Scientist: The target is a glyoxalase from Actinomycetes: MASPARGKVTWFELASSDVARAAEFYGELFGWEFNGDVDIYLAASPVEGGIAGGIIPATPDVGSYATFGVEVDDVDDTYARALDKGATSVVAPTDNPGGVRSAYLRDADGSLFAIYRFGASSS

The starting nanobody, numbered sequentially rather than by an antibody scheme, is: EVQLVESGGGLVQPGRSLTLSCAASGFTFSDYIMGWYRQAPGKQRELVAAIGNDETDYADSVKGRFTISRDNAKNSIYLQMNSLRPEDTALYYCAATVFTMSTASYWGQGTQVTVSS

Co-folded model of the target and the binder:
Amino acid sequence: MASPARGKVTWFELASSDVARAAEFYGELFGWEFNGDVDIYLAASPVEGGIAGGIIPATPDVGSYATFGVEVDDVDDTYARALDKGATSVVAPTDNPGGVRSAYLRDADGSLFAIYRFGASSS
Amino acid sequence: EVQLVESGGGLVQPGRSLTLSCAASGFTFSDYIMGWYRQAPGKQRELVAAIGNDETDYADSVKGRFTISRDNAKNSIYLQMNSLRPEDTALYYCAATVFTMSTASYWGQGTQVTVSS
Repeated sequence: MASPARGKVTWFELASSDVARAAEFYGELFGWEFNGDVDIYLAASPVEGGIAGGIIPATPDVGSYATFGVEVDDVDDTYARALDKGATSVVAPTDNPGGVRSAYLRDADGSLFAIYRFGASSS
Repeated sequence: EVQLVESGGGLVQPGRSLTLSCAASGFTFSDYIMGWYRQAPGKQRELVAAIGNDETDYADSVKGRFTISRDNAKNSIYLQMNSLRPEDTALYYCAATVFTMSTASYWGQGTQVTVSS
């Protein structure tokens, strides 16, 4: 059995009402470079010692945010345990293209976070 | 500008093989989950195979017959399709996906695969 990726933050995610302006802001502030399409996703170029991430367009119902994703062994189990501990659902467990299962939640104090699990390897 | 260009489609007889290729540019290739999707006339687009860094995922209908592979040095993915069946006839798309609250994907134009006697 492969070692579980327990509790590791593997991703940051920004949502912005103006992705190009946000990219300019973080580029000027931190020297981040971005690639991709402002209408879909701008990826921040990797920096040594950092984690991957990028900027998406915000939706009116969720708005702008900064959040992170945590790789977990079982998205459904972690989601249920989070709800039992007072979290609320933002996106229920969902199968995504590429065999990735994910969910988004707010903790009891309203902070947004995401959990992810890549699908089982096939041979 | 993000570009995904598929090639290698064609007309083949049942039981034969084809290899599809997809060349990517305009993004950091290694950061994306790459995949092949297909759409037959009158049907919804469906995942065929996907590949992350070391992880692969296949639709049940193609397991054991199709193999996805990835060459980060060439910014390319490939789909080896063996034992082709008429049911594999479809327009095959290359896609690059990153997970966000709203899944973000880039799509190619597609390459036609036709399996017919």

Colleague: All structures here, and all verdicts on whether a mutation helps, hurts or leaves binding alone, are computed rather than measured.

Scientist: What happens with D to V at position 31, in the binder's CDR1?

Colleague: D31 has no lasting contact with the target. The variant is expected to be a stronger binder and becomes the template. Valine only grazes target Y41, A43 and A52, while elsewhere binder A50 gains packing on target F118 and binder D57 a hydrogen bond to target S121. Removing a charge beside a mostly nonpolar patch may be what helps.

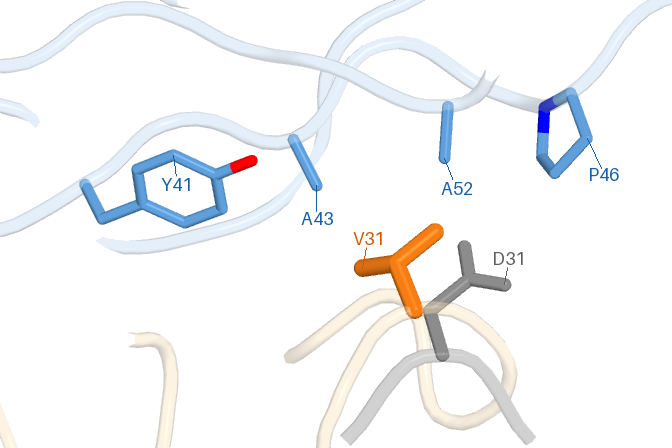
D to V at position 31, with the old side chain gray, the new one orange, and target Y41, A43, P46 and A52 blue. Only one of the repeated predictions is pictured each time, with dashes for its possible hydrogen bonds; the discussion ignores those that don't recur across predictions.

Scientist: And E to R at position 55 with D to L at position 57, in CDR2?

Colleague: E55 rests on target F118, near the like-charged E71; D57 touches target G119 and hydrogen-bonds to S121. Predicted binding is about the same, so the template stays. R55 forms a salt bridge with target E71 but approaches the positive R117, and L57 keeps the packing without the hydrogen bond. Gains and losses may cancel.

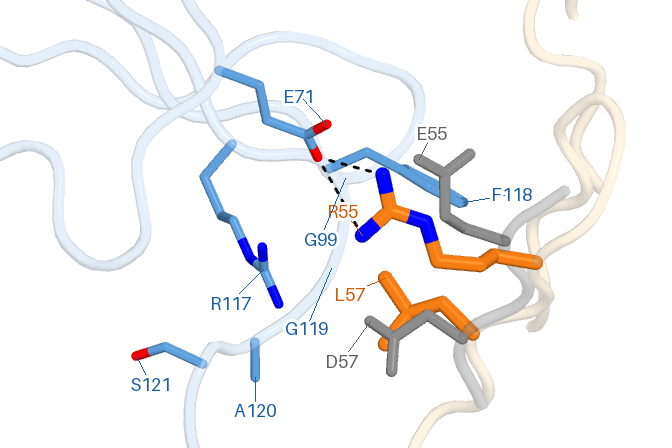
E to R at position 55 and D to L at position 57, with target E71, R117, F118, G119 and S121.

Scientist: What about M to R at position 101, in CDR3?

Colleague: M101 sits among target V62, Y65, V90, Y104 and L112, with backbone hydrogen bonds to E13 and Y104. A weaker binder is expected. Arginine keeps those bonds and adds others to target T59 and Y65, but loses V90 and L112 while reaching V91. This largely hydrophobic pocket probably accommodates a charge poorly.

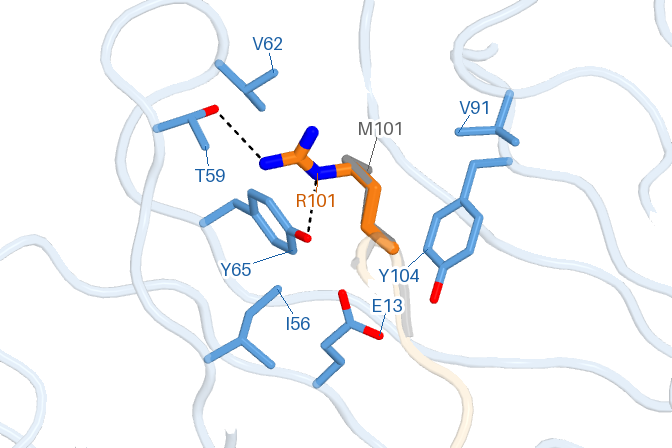
M to R at position 101, with target E13, T59, V62, Y65 and Y104.

Scientist: Take F to P at position 99 with M to I at position 101.

Colleague: F99 lies against target W11, N96, V100 and Y116, and M101 fills the pocket just described. This variant is expected to be a far weaker binder, with no reliable placement on the target. Proline removes an aromatic ring and constrains the backbone, a plausible cause, though the pair alone cannot separate the mutations.

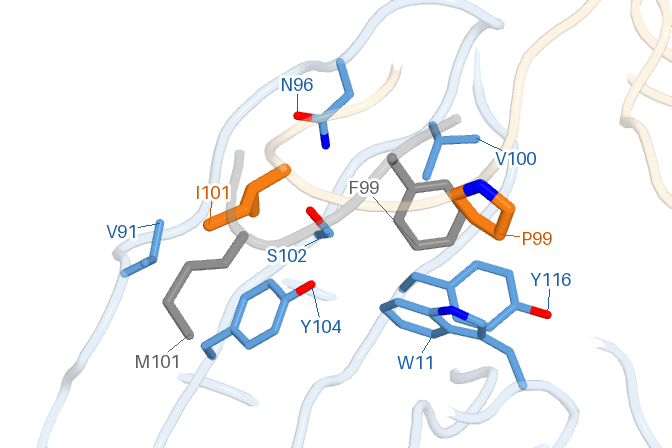
F to P at position 99 and M to I at position 101, with target W11, N96, V100, Y104 and Y116.

Scientist: How does E to H at position 55 fare with F to P at position 99?

Colleague: E55 touches target F118 near E71, and F99 occupies the patch around target W11 and Y116. The expectation is a much weaker binder, again without a dependable bound structure. The shared proline is the likelier culprit.

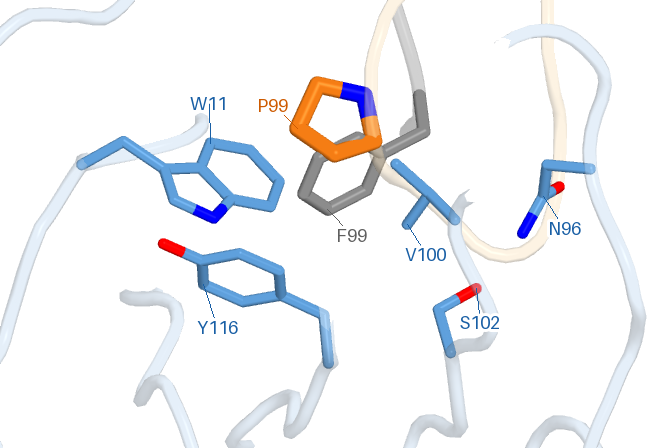
F to P at position 99, overlaid on the template's pose, with target W11, N96, V100, S102 and Y116.

Scientist: What of T to S at position 97 with M to I at position 101?

Colleague: T97 leans on target P97, and M101 occupies the pocket by target Y65 and Y104. The pair is expected to make a stronger binder, and both mutations join V31 in the template. S97 adds a hydrogen bond to the backbone of target P97. I101 keeps the backbone bonds and contacts target V62, Y65 and Y104, while binder T28 gains hydrogen bonds to target D37. Added bonding with a pocket that stays nonpolar may explain it, but neither mutation can be credited alone.

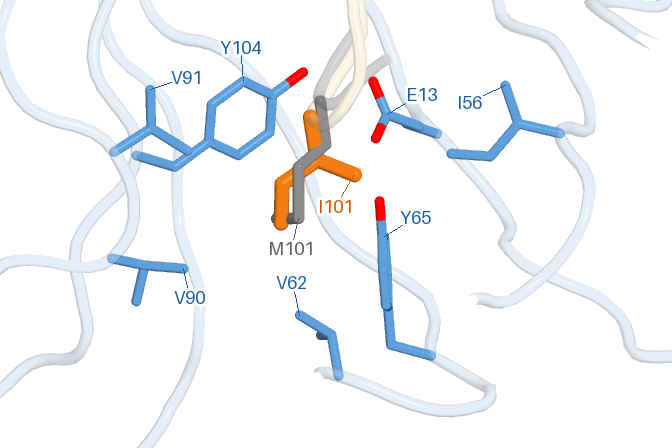
M to I at position 101, with target E13, V62, Y65, V90 and Y104.

Scientist: Consider I to R at position 101 with A to V at position 104.

Colleague: I101 holds that pocket, whereas A104 just brushes target I40. This is expected to be a far weaker binder, and its position on the target is too uncertain to assign contacts. That fits the earlier arginine result, although the valine may contribute.

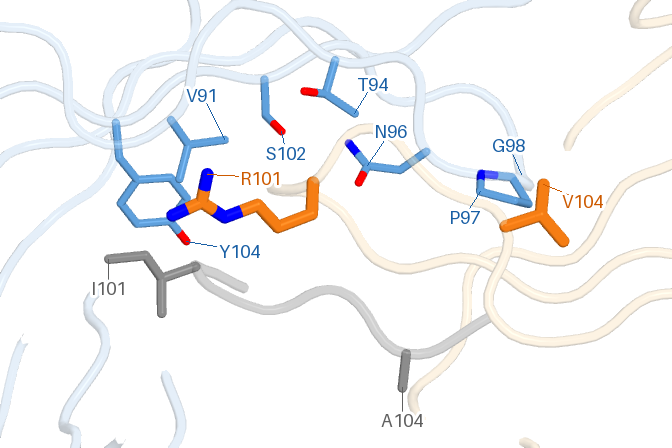
I to R at position 101 and A to V at position 104, overlaid on the template's pose, with target V91, N96, P97 and Y104.

Scientist: And V to A at position 31 with F to P at position 99?

Colleague: In this template V31 meets target N35 and A43, and F99 meets target W11, N96, V100, S102 and Y116. A much weaker binder is expected, with no convincing bound arrangement. Proline at 99 gives this result with different partners, which points to it without isolating it.

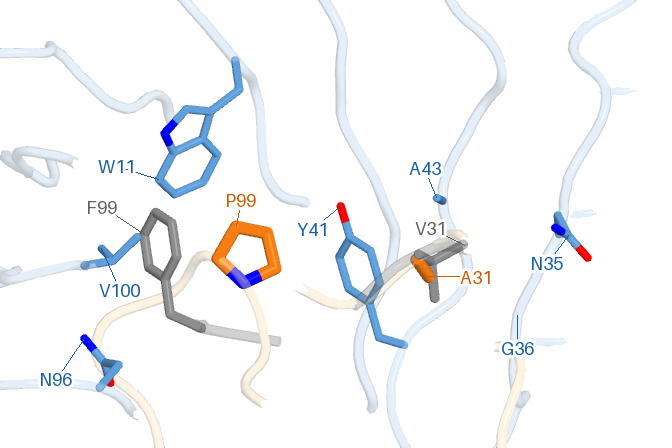
V to A at position 31 and F to P at position 99, overlaid on the template's pose, with target W11, N35, A43, N96 and V100.

Scientist: What comes of G to F at position 52 with E to L at position 55?

Colleague: G52 skims target F118, and E55 rests on it near E71. The variant is expected to be a far weaker binder. Both new side chains contact F118 and the charge repulsion is gone, so the contacts don't explain it. Perhaps the loop needs glycine's backbone freedom.

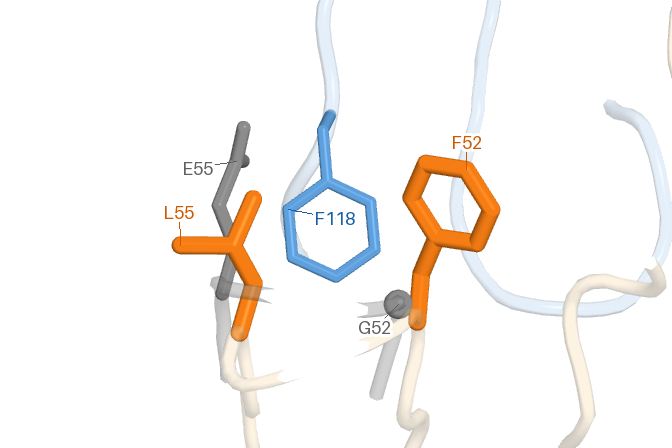
G to F at position 52 and E to L at position 55, with target F118.

Scientist: How about A to V at position 50 with Y to R at position 58?

Colleague: A50 sits against target F118, and Y58 hardly reaches target A120. Together the mutations are expected to give a weaker binder. V50 adds contact with target G98 and R58 only grazes target A120 and S121, while binder I33 loses target V100. Extra bulk at 50 might shift the neighbouring packing, though the arginine could also matter.

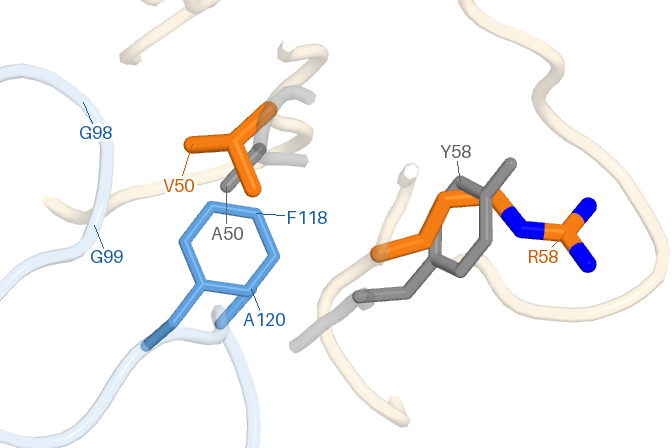
A to V at position 50 and Y to R at position 58, with target G98, G99, F118 and A120.

Scientist: What does D to P at position 57 do?

Colleague: D57 touches target G119 and hydrogen-bonds to the backbone of A120. With proline, the nanobody is expected to be a much weaker binder. P57 makes no persistent contact, and binder I33, L47 and A50 lose target V100, A120 and F118, respectively. Since leucine was tolerated here alongside R55, backbone distortion seems likelier than the lost hydrogen bond alone.

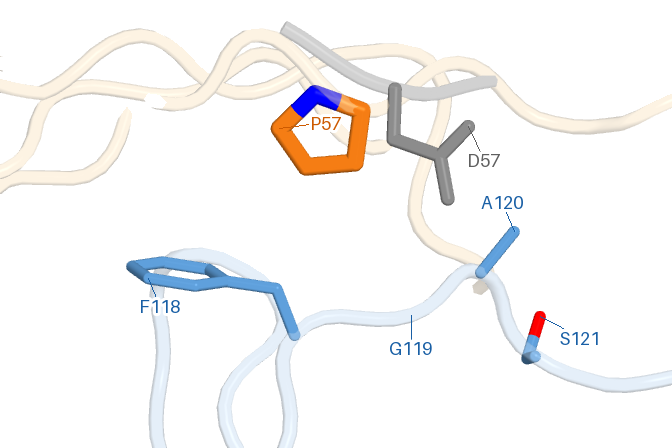
D to P at position 57, with target F118, G119, A120 and S121.

Scientist: Take S to Y at position 30 with V to F at position 98.

Colleague: S30 hydrogen-bonds to target N35, and V98 lies on target Y41. A far weaker binder is expected. Both positions keep their partners, and F98 adds target I40, yet binder I33, L47 and A50 lose the same contacts as with P57. The larger rings may gain locally while prying another part of the interface away.

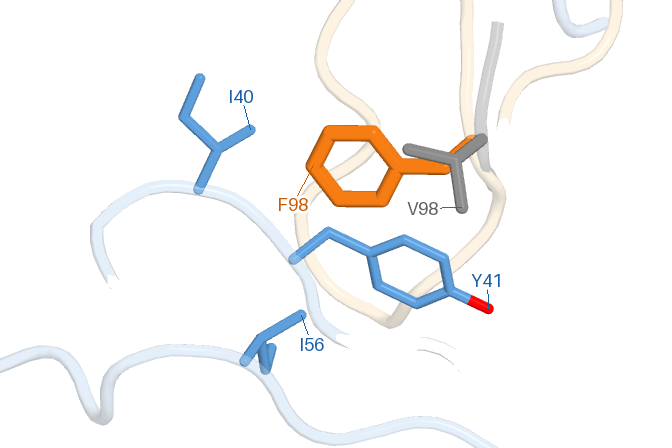
V to F at position 98, with target I40, Y41 and I56.

Scientist: And D to H at position 57 with F to Y at position 99?

Colleague: D57 holds target G119 and A120, while F99 spans target W11, N96, V100, S102 and Y116. This variant is expected to be a much weaker binder. H57 contacts target F118 and bonds to the backbone of G119, but Y99 retains only target W11, and binder I101 loses its bond to target E13. The added hydroxyl may not fit and so displace CDR3, although histidine's share is unknown.

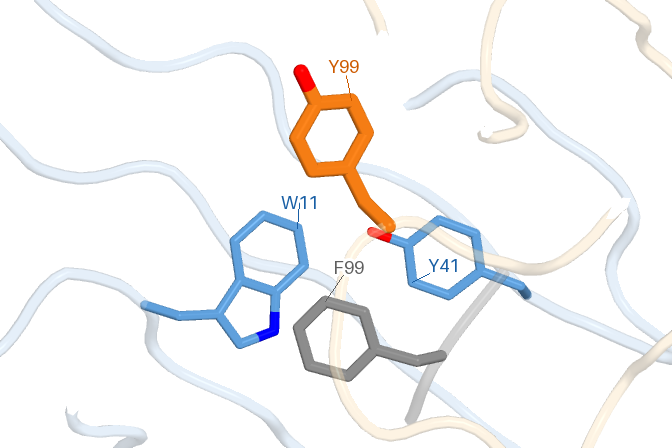
F to Y at position 99, with the template overlaid on the variant's pose, beside target W11 and Y41.

Scientist: What about T to Y at position 100 with I to Y at position 101?

Colleague: T100 contacts target Y41 and I56; I101 nestles against target V62, Y65 and Y104. The result is expected to be a far weaker binder. Y100 moves to target W11 and Y116, with a backbone bond to Y104, while Y101 touches only target I56. Binder S97 also loses its hydrogen bond. The loop appears to reseat itself, probably because the rings are too large for the original arrangement.

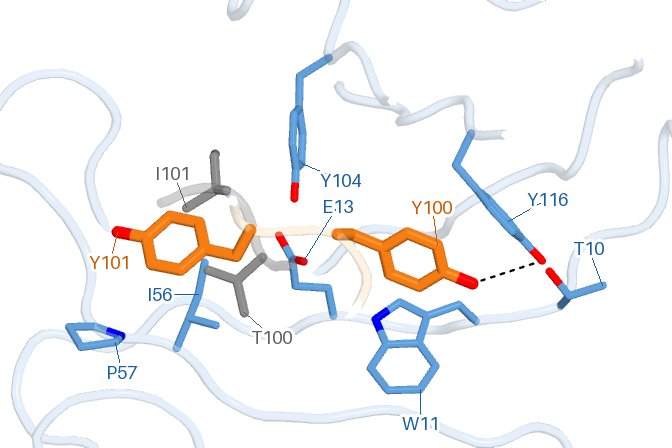
T to Y at position 100 and I to Y at position 101, with the template overlaid on the variant's pose, beside target W11, E13, I56, Y104 and Y116.

Scientist: How does A to L at position 50 fare?

Colleague: A50 puts its methyl group against target F118. Leucine is expected to make a much weaker binder, and no trustworthy complex emerges. Together with the milder setback for the variant containing V50, this suggests there is little room here.

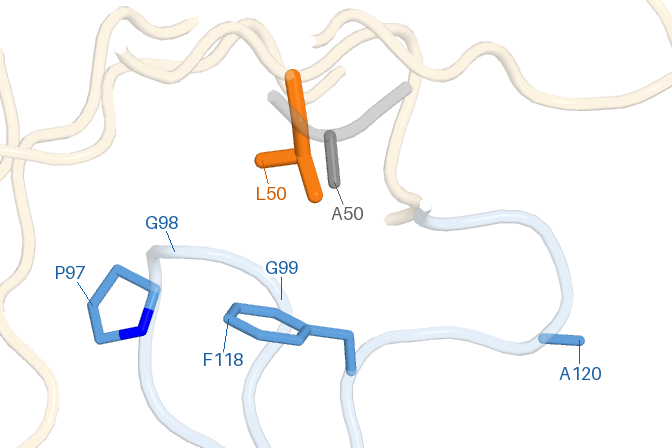
A to L at position 50, with target P97, G98, G99, F118 and A120.

Scientist: And I to Y at position 51 with A to S at position 104?

Colleague: I51 only brushes target F118, as A104 does target I40. The variant is expected to be a stronger binder and becomes the template. Y51 lightly touches target G98 and F118, and S104 remains marginal at I40, so their own contacts explain little. Binder D57 gains packing on target F118 and A120, which may mean CDR2 settles better, but the mutations' contributions can't be separated.

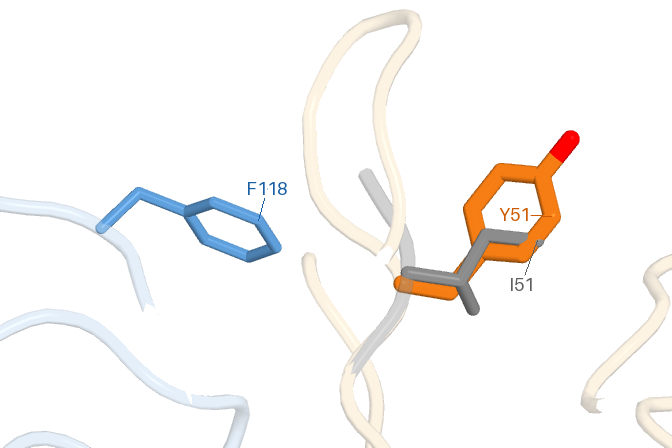
I to Y at position 51, with target F118.

Scientist: Which design is best overall?

Colleague: That one, which is expected to be a far stronger binder than the start and has a confidently modelled interface. It carries D to V at position 31, I to Y at position 51, T to S at position 97, M to I at position 101 and A to S at position 104.

Its sequence is: EVQLVESGGGLVQPGRSLTLSCAASGFTFSVYIMGWYRQAPGKQRELVAAYGNDETDYADSVKGRFTISRDNAKNSIYLQMNSLRPEDTALYYCAASVFTISTSSYWGQGTQVTVSS

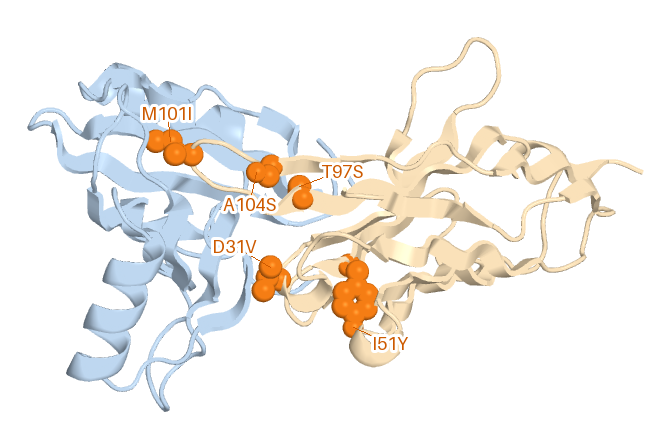
The whole final complex, with the target pale blue, the binder pale orange and side chains that differ from the start as orange spheres.

Scientist: So what does this target want from a binder?

Colleague: The predictions favor an interface centred on CDR3. They prefer phenylalanine at 99, against target W11, V100 and Y116, and a medium nonpolar side chain such as isoleucine or methionine at 101, with backbone bonds to target E13 and Y104. Compact neighbours suit them: binder V98 and T100 on target Y41, and binder S97 bonding to the backbone of target P97.

In CDR1, they favor valine over aspartate at 31, with binder T28 and S30 hydrogen-bonding to target D37 and N35. Along target F118 to A120, they favor a small alanine at 50, probably glycine at 52, and aspartate as a workable choice at 57. Binder Y51 and S104 are supported only as a pair.

They argue against proline at 57 or 99, arginine at 101, extra bulk at 50 and, on the evidence of paired mutations, tyrosine at 99 or new aromatic rings at 30, 52, 98, 100 and 101. Added local contacts tend not to improve predicted binding when the established fit is disturbed.